Q: The target is an ester cyclase from Streptosporangiales.

Target sequence: MEKLQATAREFYTAIDSQDWNTVERLVTPDFVAQVSDSSPMELPAWRQQLEMFHQGFPDGHHIIDEYVIGANAVVTRCRFQGTHTGVFHEIAPTGRDVSAGVIHIDHFIDGKIARHLGQLNMLGMLSQLRATPERD

Starting minibinder: MSDVERLREAVERVRRAAERGDKPGIREPRKEAMDLIYEILSGPDPEAKAQARELAAELIRILREALGP

Backbone model:
């Protein structure tokens, strides 16, 4: 139980620091990620998606609000935070700070992450990058 | 009615779609379940949060068995 939480914490720390050697050590050889509407992704494809986020938000990171430990799973409720200083989804840098809710479920086999599910509030995040609304 | 009841229903719809081999039919109830897990865990009710934890573990087990790496 505590070991699964420690592994999940290390996993998100490694993602945030772009430490791909650590990420590879923490996952199974047949690891699959699936985030929001994506098709299932093996590690190389998922890494490319994460690199797009780091390009837009070089200081992008997860604030873990809660770990919820299951039998062979860890649920992580968190916020993705960063400053928009690079191009992201074809939006030129705005300098704005973002905070978007993320829920993850990580399934473990033999102490390693075999399947990673995520749901990011992308619409909320993109709305935060929008120019000042003229309403009100 | 309750968010936990809606979550349980969404997970059951994922299970039924998986049992039928209906991979496209998994997508919407999976997304609904993930959103409900986020909402329940963001709220104050410890019993609802405990049930969401169990249903999240069930969800990812179903998906692993149905979709495979």
């Amino acid at each position: 139980m505590e070991k699964l939480q420690a592994t999940a914490r290390e996993f998100y720390t490694a993602i945030d620091s772009q430490d791909w050697n650590t990420v590879e050590r923490l996952v199974t050889p047949d690891f699959v990620a699936q985030v929001s509407d994506s098709s299932p992704m093996e590690l190389p494809a998922w890494r490319q998606q994460l690199e797009m986020f780091h390009q837009g938000f070089p200081d992008g990171h997860h604030i873990i609000d809660e770990y919820v430990i299951g039998a062979n799973a860890v649920v992580t409720r968190c916020r993705f935070q960063g400053t928009h200083t690079g191009v992201f989804h074809e939006i030129a840098p705005t300098g704005r700070d973002v905070s978007a809710g993320v829920i993850h479920i990580d399934h473990f086999i033999d102490g390693k992450i075999a399947r990673h599910l995520g749901q990011l509030n992308m619409l909320g995040m993109l709305s935060q990058l929008r120019a000042t609304p003229e309403r009100d | 009615m309750s968010d936990v009841e809606r979550l349980r229903e969404a997970v059951e719809r994922v299970r039924r779609a998986a049992e039928r081999g209906d991979k496209p039919g998994i997508r919407e109830p999976r997304k609904e379940a993930m959103d409900l897990i986020y909402e329940i865990l963001s709220g104050p009710d410890p019993e609802a949060k405990a049930q969401a934890r169990e249903l999240a573990a069930e969800l990812i087990r179903i998906l692993r068995e149905a979709l495979g790496p």

A: All structures and effects on binding here are computed predictions, not measurements.

Q: What does R64E, in the binder's helix 3, do?

A: Predicted affinity falls sharply. R64 lies against the target's H107 and I109, and with glutamate there is no reliable model of the complex. The shorter reach or reversed charge may be responsible in this setting. The starting design remains the parent, the design on which edits are made.

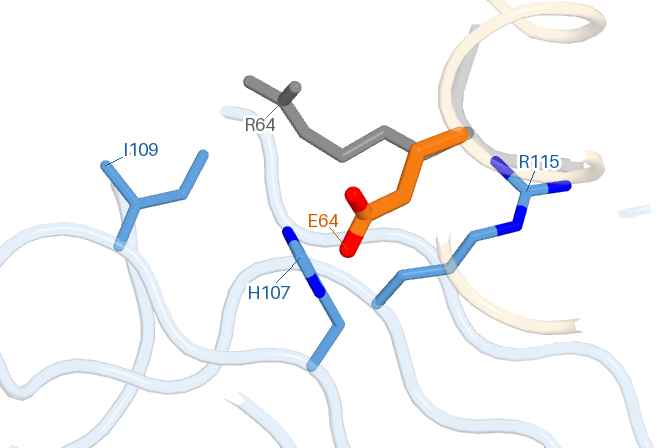
R64E overlaid on the parent's pose, with the old side chain gray, the new one orange, and target H107, I109 and R115 blue. Throughout, dashed lines are the polar contacts of just the one model drawn; the text goes by what most predictions agree on, which may be fewer bonds.

Q: And D35S, in helix 2?

A: It ranks far better and becomes the parent. D35 hydrogen-bonds to target Q119, which serine only brushes. Binder K31 gains contact with target S36, and binder M34 with target H104, while some contacts elsewhere lapse. Removing a negative charge from the helix that faces target D37 may let it sit more comfortably.

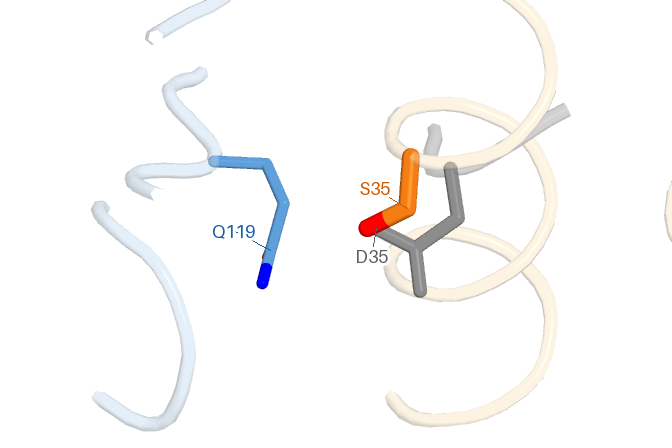
D35S beside target Q119.

Q: With S35 in place, how does L41F in helix 2 fare?

A: It is far inferior by the score. L41 only skims target E66, V68 and R77. Phenylalanine presses against target V68 and V75, but binder R64 and L67 lose their hydrogen bonds to target N72, F108 and R115. The ring may buy local packing by displacing the end of helix 3.

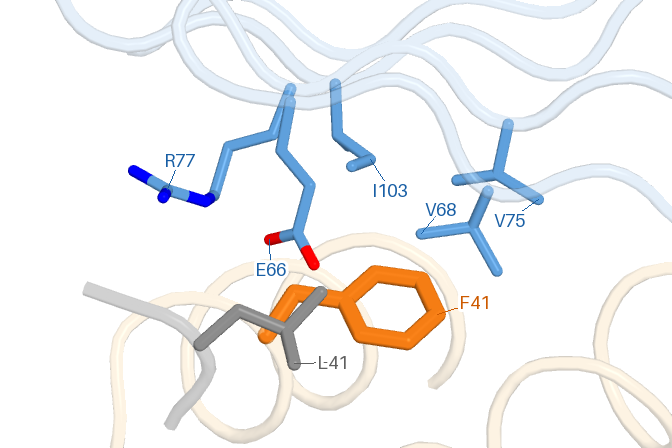
L41F among target E66, V68, V75, R77 and I103.

Q: What about L59E, in helix 3?

A: The calculation strongly disfavors it. L59 makes only marginal contact with target I105, yet the variant has no dependable docked arrangement. That contact hardly explains the result; perhaps leucine supports the binder's own hydrophobic core, where a charge would be costly.

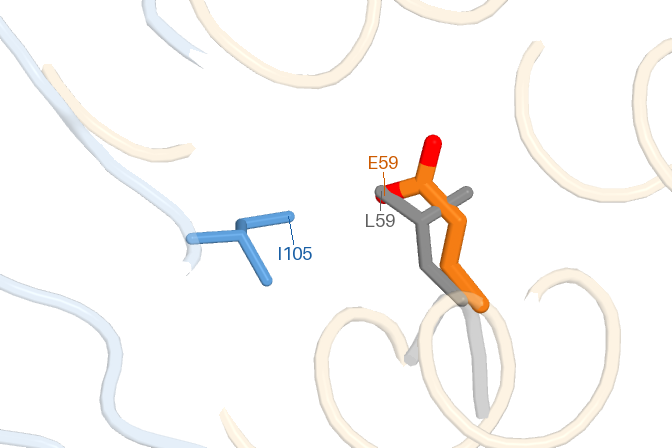
L59E superimposed on the parent's pose, near target I105.

Q: How does L41A compare with the parent?

A: Predicted affinity is much lower, and the binder can no longer be placed with confidence. Leucine's contacts with target E66, V68 and R77 are light, but both a smaller side chain and an aromatic one do badly, which suggests that it fills a space of a particular size.

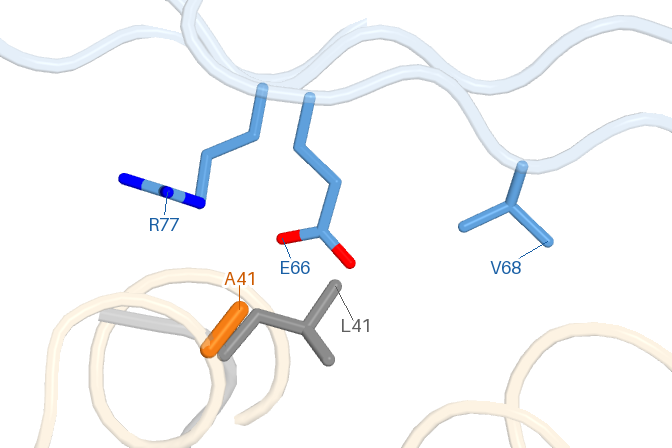
L41A with target E66, V68 and R77.

Q: What happens with K31S, in helix 2?

A: It ranks far worse. K31 runs along target S36, D37 and Q119 and forms a salt bridge with D37. Serine offers only a hydrogen bond to Q119. That probably cannot replace a long side chain that both covers the surface and brings a positive charge to the target's acidic loop.

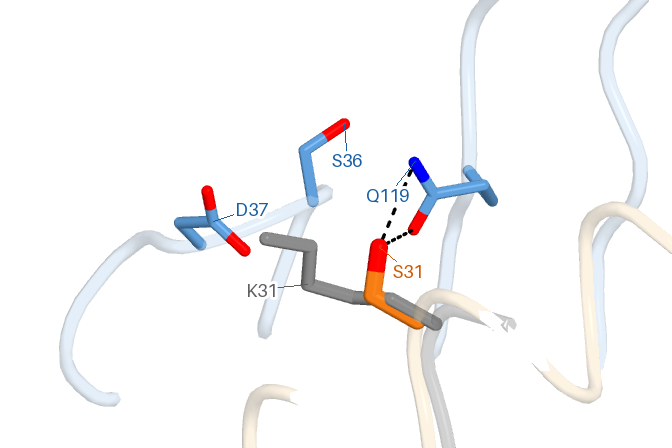
K31S facing target S36, D37 and Q119.

Q: And Y38L, further along that helix?

A: Predicted affinity falls. Leucine meets the same target residues as tyrosine, R77, G101, V102 and I103, and a few contacts appear elsewhere, although binder K31 stops packing against target D37. A flat aromatic ring probably covers the strand surface around the glycine better than a branched side chain does.

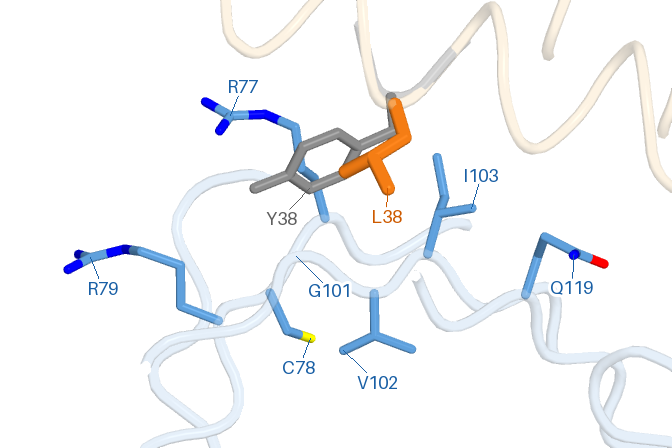
Y38L over target R77, G101, V102 and I103.

Q: What does R64D give?

A: A variant that is far inferior by the score. In this parent, R64 hydrogen-bonds to the backbone of target N72 and F108. Aspartate scarcely reaches target N72, H107 and R115, so it seems too short to anchor this end. Binder R30 also loses its hydrogen bond to the backbone of target S36.

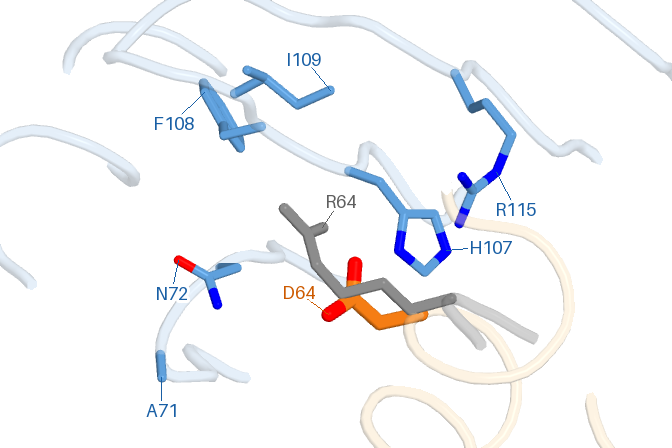
R64D near target N72, H107, F108 and R115.

Q: How about I37L, in helix 2?

A: Predicted affinity rises, and L37 joins S35 in the parent. Isoleucine rests against target I103, whereas leucine only grazes it, and binder S42 gains contact with target R77. The contacts alone don't clearly explain the gain. Leucine generally suits a helix better than beta-branched isoleucine, which may contribute.

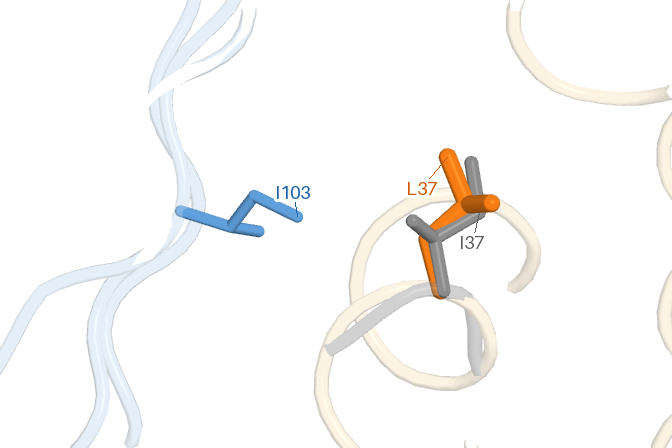
I37L next to target I103.

Q: What does L41F do on this parent?

A: It ranks far worse here too. The ring again trades leucine's glancing contacts for packing against target V68 and V75, and its backbone hydrogen-bonds to target R77. However, the salt bridge from binder R53 to target E66 disappears. In both settings, the added bulk seems to disturb polar contacts made by helix 3.

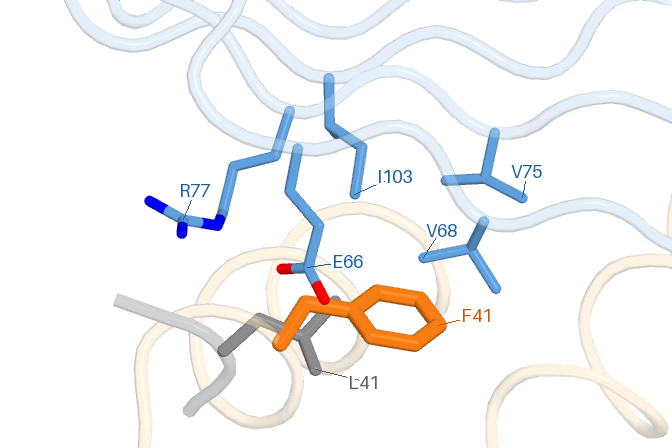
L41F with target E66, V68, V75, R77 and I103.

Q: What comes of L37H+R53T+I60V+P69E?

A: Predicted affinity drops steeply, with no trustworthy model of the complex. In the parent, binder L37 grazes target I103, binder R53 pairs with target E66, binder I60 rests on target A73, and the binder's terminal P69 meets target I109. The edits remove a positive charge and make nonpolar positions smaller or more polar, but their effects cannot be separated.

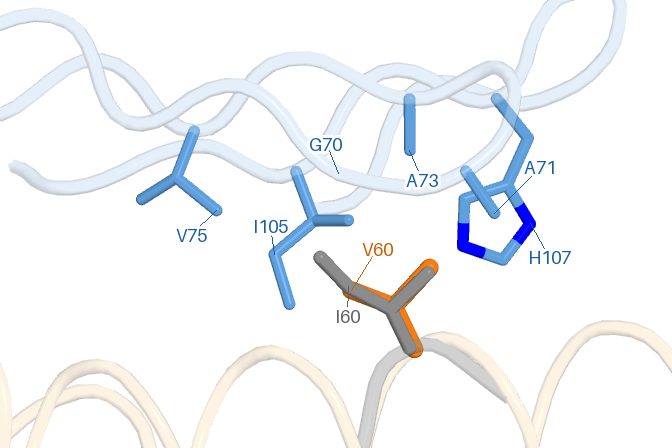
I60V overlaid on the parent's pose, with target A73, V75, I105 and H107.

Q: And K31W?

A: It is disfavored by the calculation. Tryptophan keeps contact with target Q119 but gives up lysine's packing against target S36 and D37, along with the salt bridge. Since neither a small nor a large neutral residue matches lysine, its charge is probably what counts.

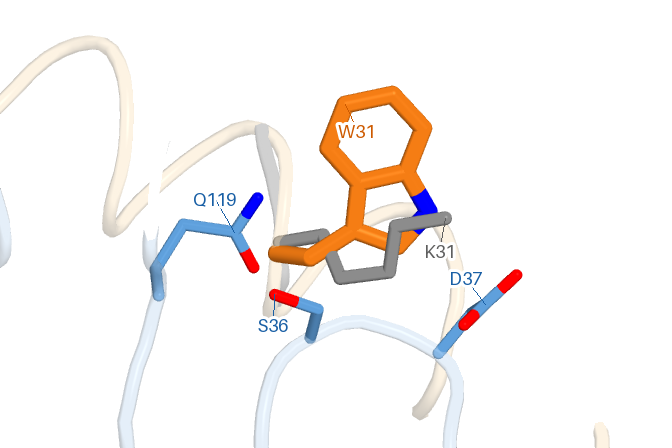
K31W beside target S36, D37 and Q119.

Q: How does R30Q+L37V+R64E+L67F turn out?

A: Predicted affinity is lower. In helix 2, Q30 loses arginine's hydrogen bonds to target Q34 and S36, while V37 sits against target I103. In helix 3, E64 hydrogen-bonds to the backbone of target N72 and A73 instead of N72 and F108, and F67 still touches target R115 but lacks the backbone hydrogen bond. The lost polar contacts may outweigh the gains, though no single edit can be blamed.

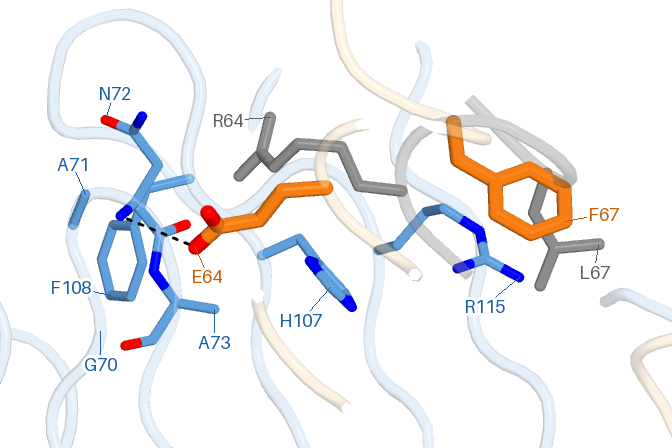
R64E and L67F with target N72, A73, H107, F108 and R115.

Q: What about A57L, in helix 3?

A: Predicted affinity is essentially unchanged, so the parent keeps alanine. A57 has no consistent contact with the target, and leucine just reaches target V68, I69 and G70. There appears to be room for the larger side chain, but too little contact to matter in this variant.

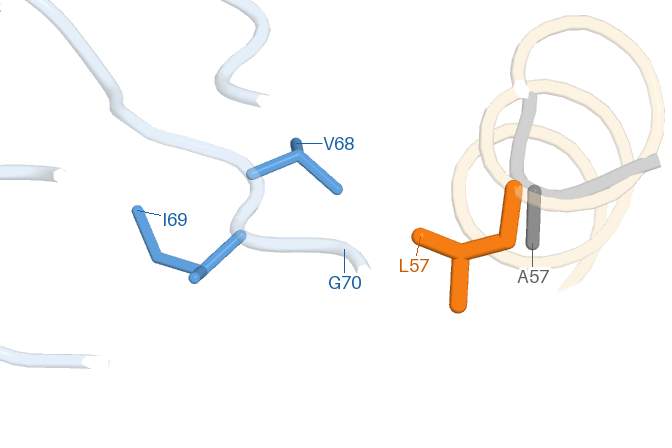
A57L near target V68, I69 and G70.

Q: What is the effect of Y38D?

A: It ranks far worse. Aspartate still meets target R77 and I103 but leaves G101 and V102 uncovered, and binder S42 loses contact with target R77. An opposite charge beside that arginine apparently cannot replace the ring's broad surface. This fits the smaller penalty for leucine, which retains more nonpolar coverage.

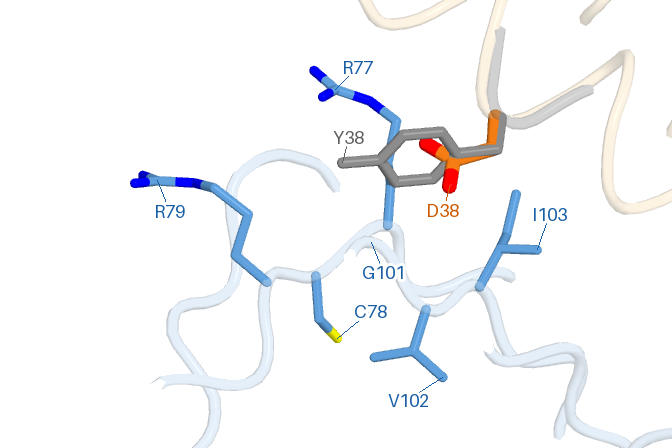
Y38D over target R77, G101, V102 and I103.

Q: And R27Q+I40V+A57L+R64E?

A: It is superior by the score, and all four edits pass into the parent. In helix 2, Q27 gives up arginine's contact with target D37 and brushes target Q34, while position 40 stays off the interface. In helix 3, L57 now settles against target V68. E64 replaces arginine's bonds to the target backbone with a hydrogen bond to target N72 and packing against N72 and H107.

On their own, A57L is neutral and R64E is strongly disfavored, the latter in the starting design. Glutamate's effect therefore seems to depend on the surrounding sequence, and no one edit can take the credit.

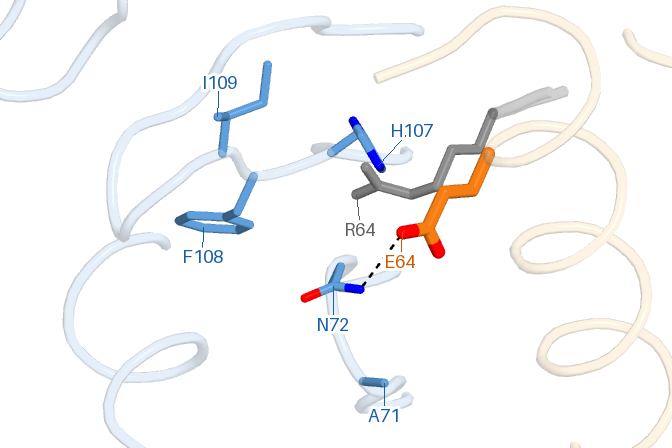
R64E among target A71, N72, H107, F108 and I109.

Q: How does Q27K+M34Q+L41M+P69G compare with that?

A: It ranks worse. Binder K27 gains hydrogen bonds to the backbone of target D37 and S38, and binder M41 adds contact with target E66. Binder M34 had spread across target I103, H104, I105, L117, G118 and Q119; glutamine covers less of this patch, though it bonds to the backbone of I103 and L117. Binder G69 loses proline's contacts with target H107 and I109. Reduced nonpolar packing is a plausible cause, but the edits are not isolated.

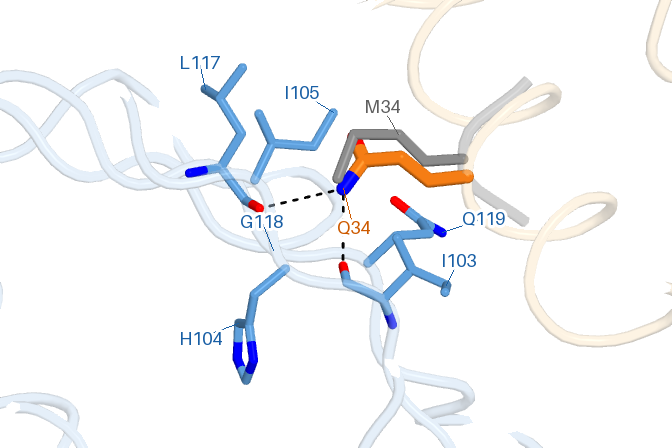
M34Q against target I103, H104, I105, L117, G118 and Q119.

Q: What does M34H do by itself?

A: Predicted affinity falls a long way. Histidine touches the same patch as methionine, apart from target H104, but binder R30 loses target L117 and binder I60 shifts from target I105 to V75. A rigid, polar ring probably fits these hydrophobic strands less well than flexible methionine.

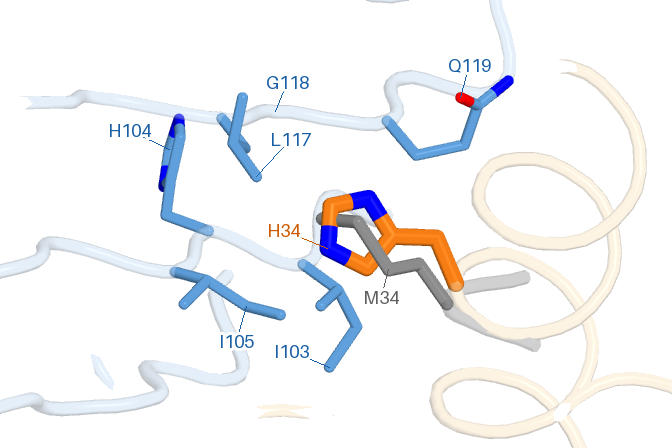
M34H against target I103, H104, I105, L117, G118 and Q119.

Q: Which design is best overall?

A: The one carrying R27Q+D35S+I37L+I40V+A57L+R64E. It ranks far better than the start, and its interface is predicted with confidence.

Final sequence: MSDVERLREAVERVRRAAERGDKPGIQEPRKEAMSLLYEVLSGPDPEAKAQARELALELIRILEEALGP

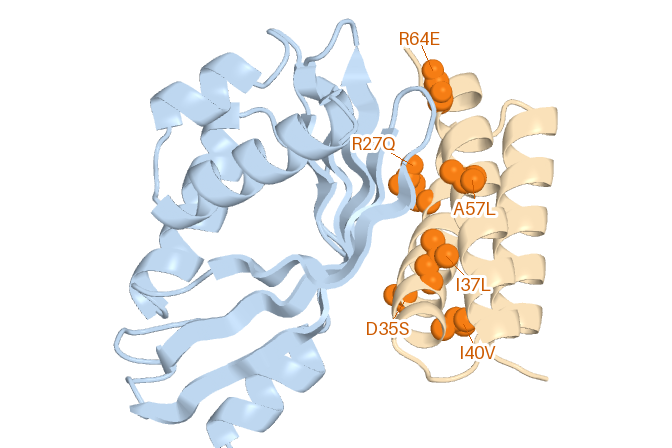
The whole final complex, with the target pale blue, the binder pale orange, and side chains that differ from the start as orange spheres.

Q: So what does this target want from a binder?

A: The predictions favor nonpolar coverage of the target's strands, with polar contacts around the edges. On helix 2, that means flexible methionine at 34 over target I103, I105 and L117, tyrosine at 38 over target R77 and G101 to I103, and lysine at 31 to pair with target D37. They also prefer serine to aspartate at 35, and leucine at 37 and 41.

In the best model, helix 3 sets L57 and I60 against target V68, A73 and I105. Binder R53 pairs with target E66, binder E64 bonds to target N72, and the backbone of the binder's tail holds target R115. These roles are less certain, since no single edit isolates their benefit.

The calculations disfavor a neutral residue at binder position 31, histidine at 34, loss of the ring at 38, alanine or phenylalanine at 41, glutamate at 59 and aspartate at 64. Glutamate at 64 is favored only as part of one combination. New contacts alone are a poor guide, because several variants gain them while losing others and rank worse.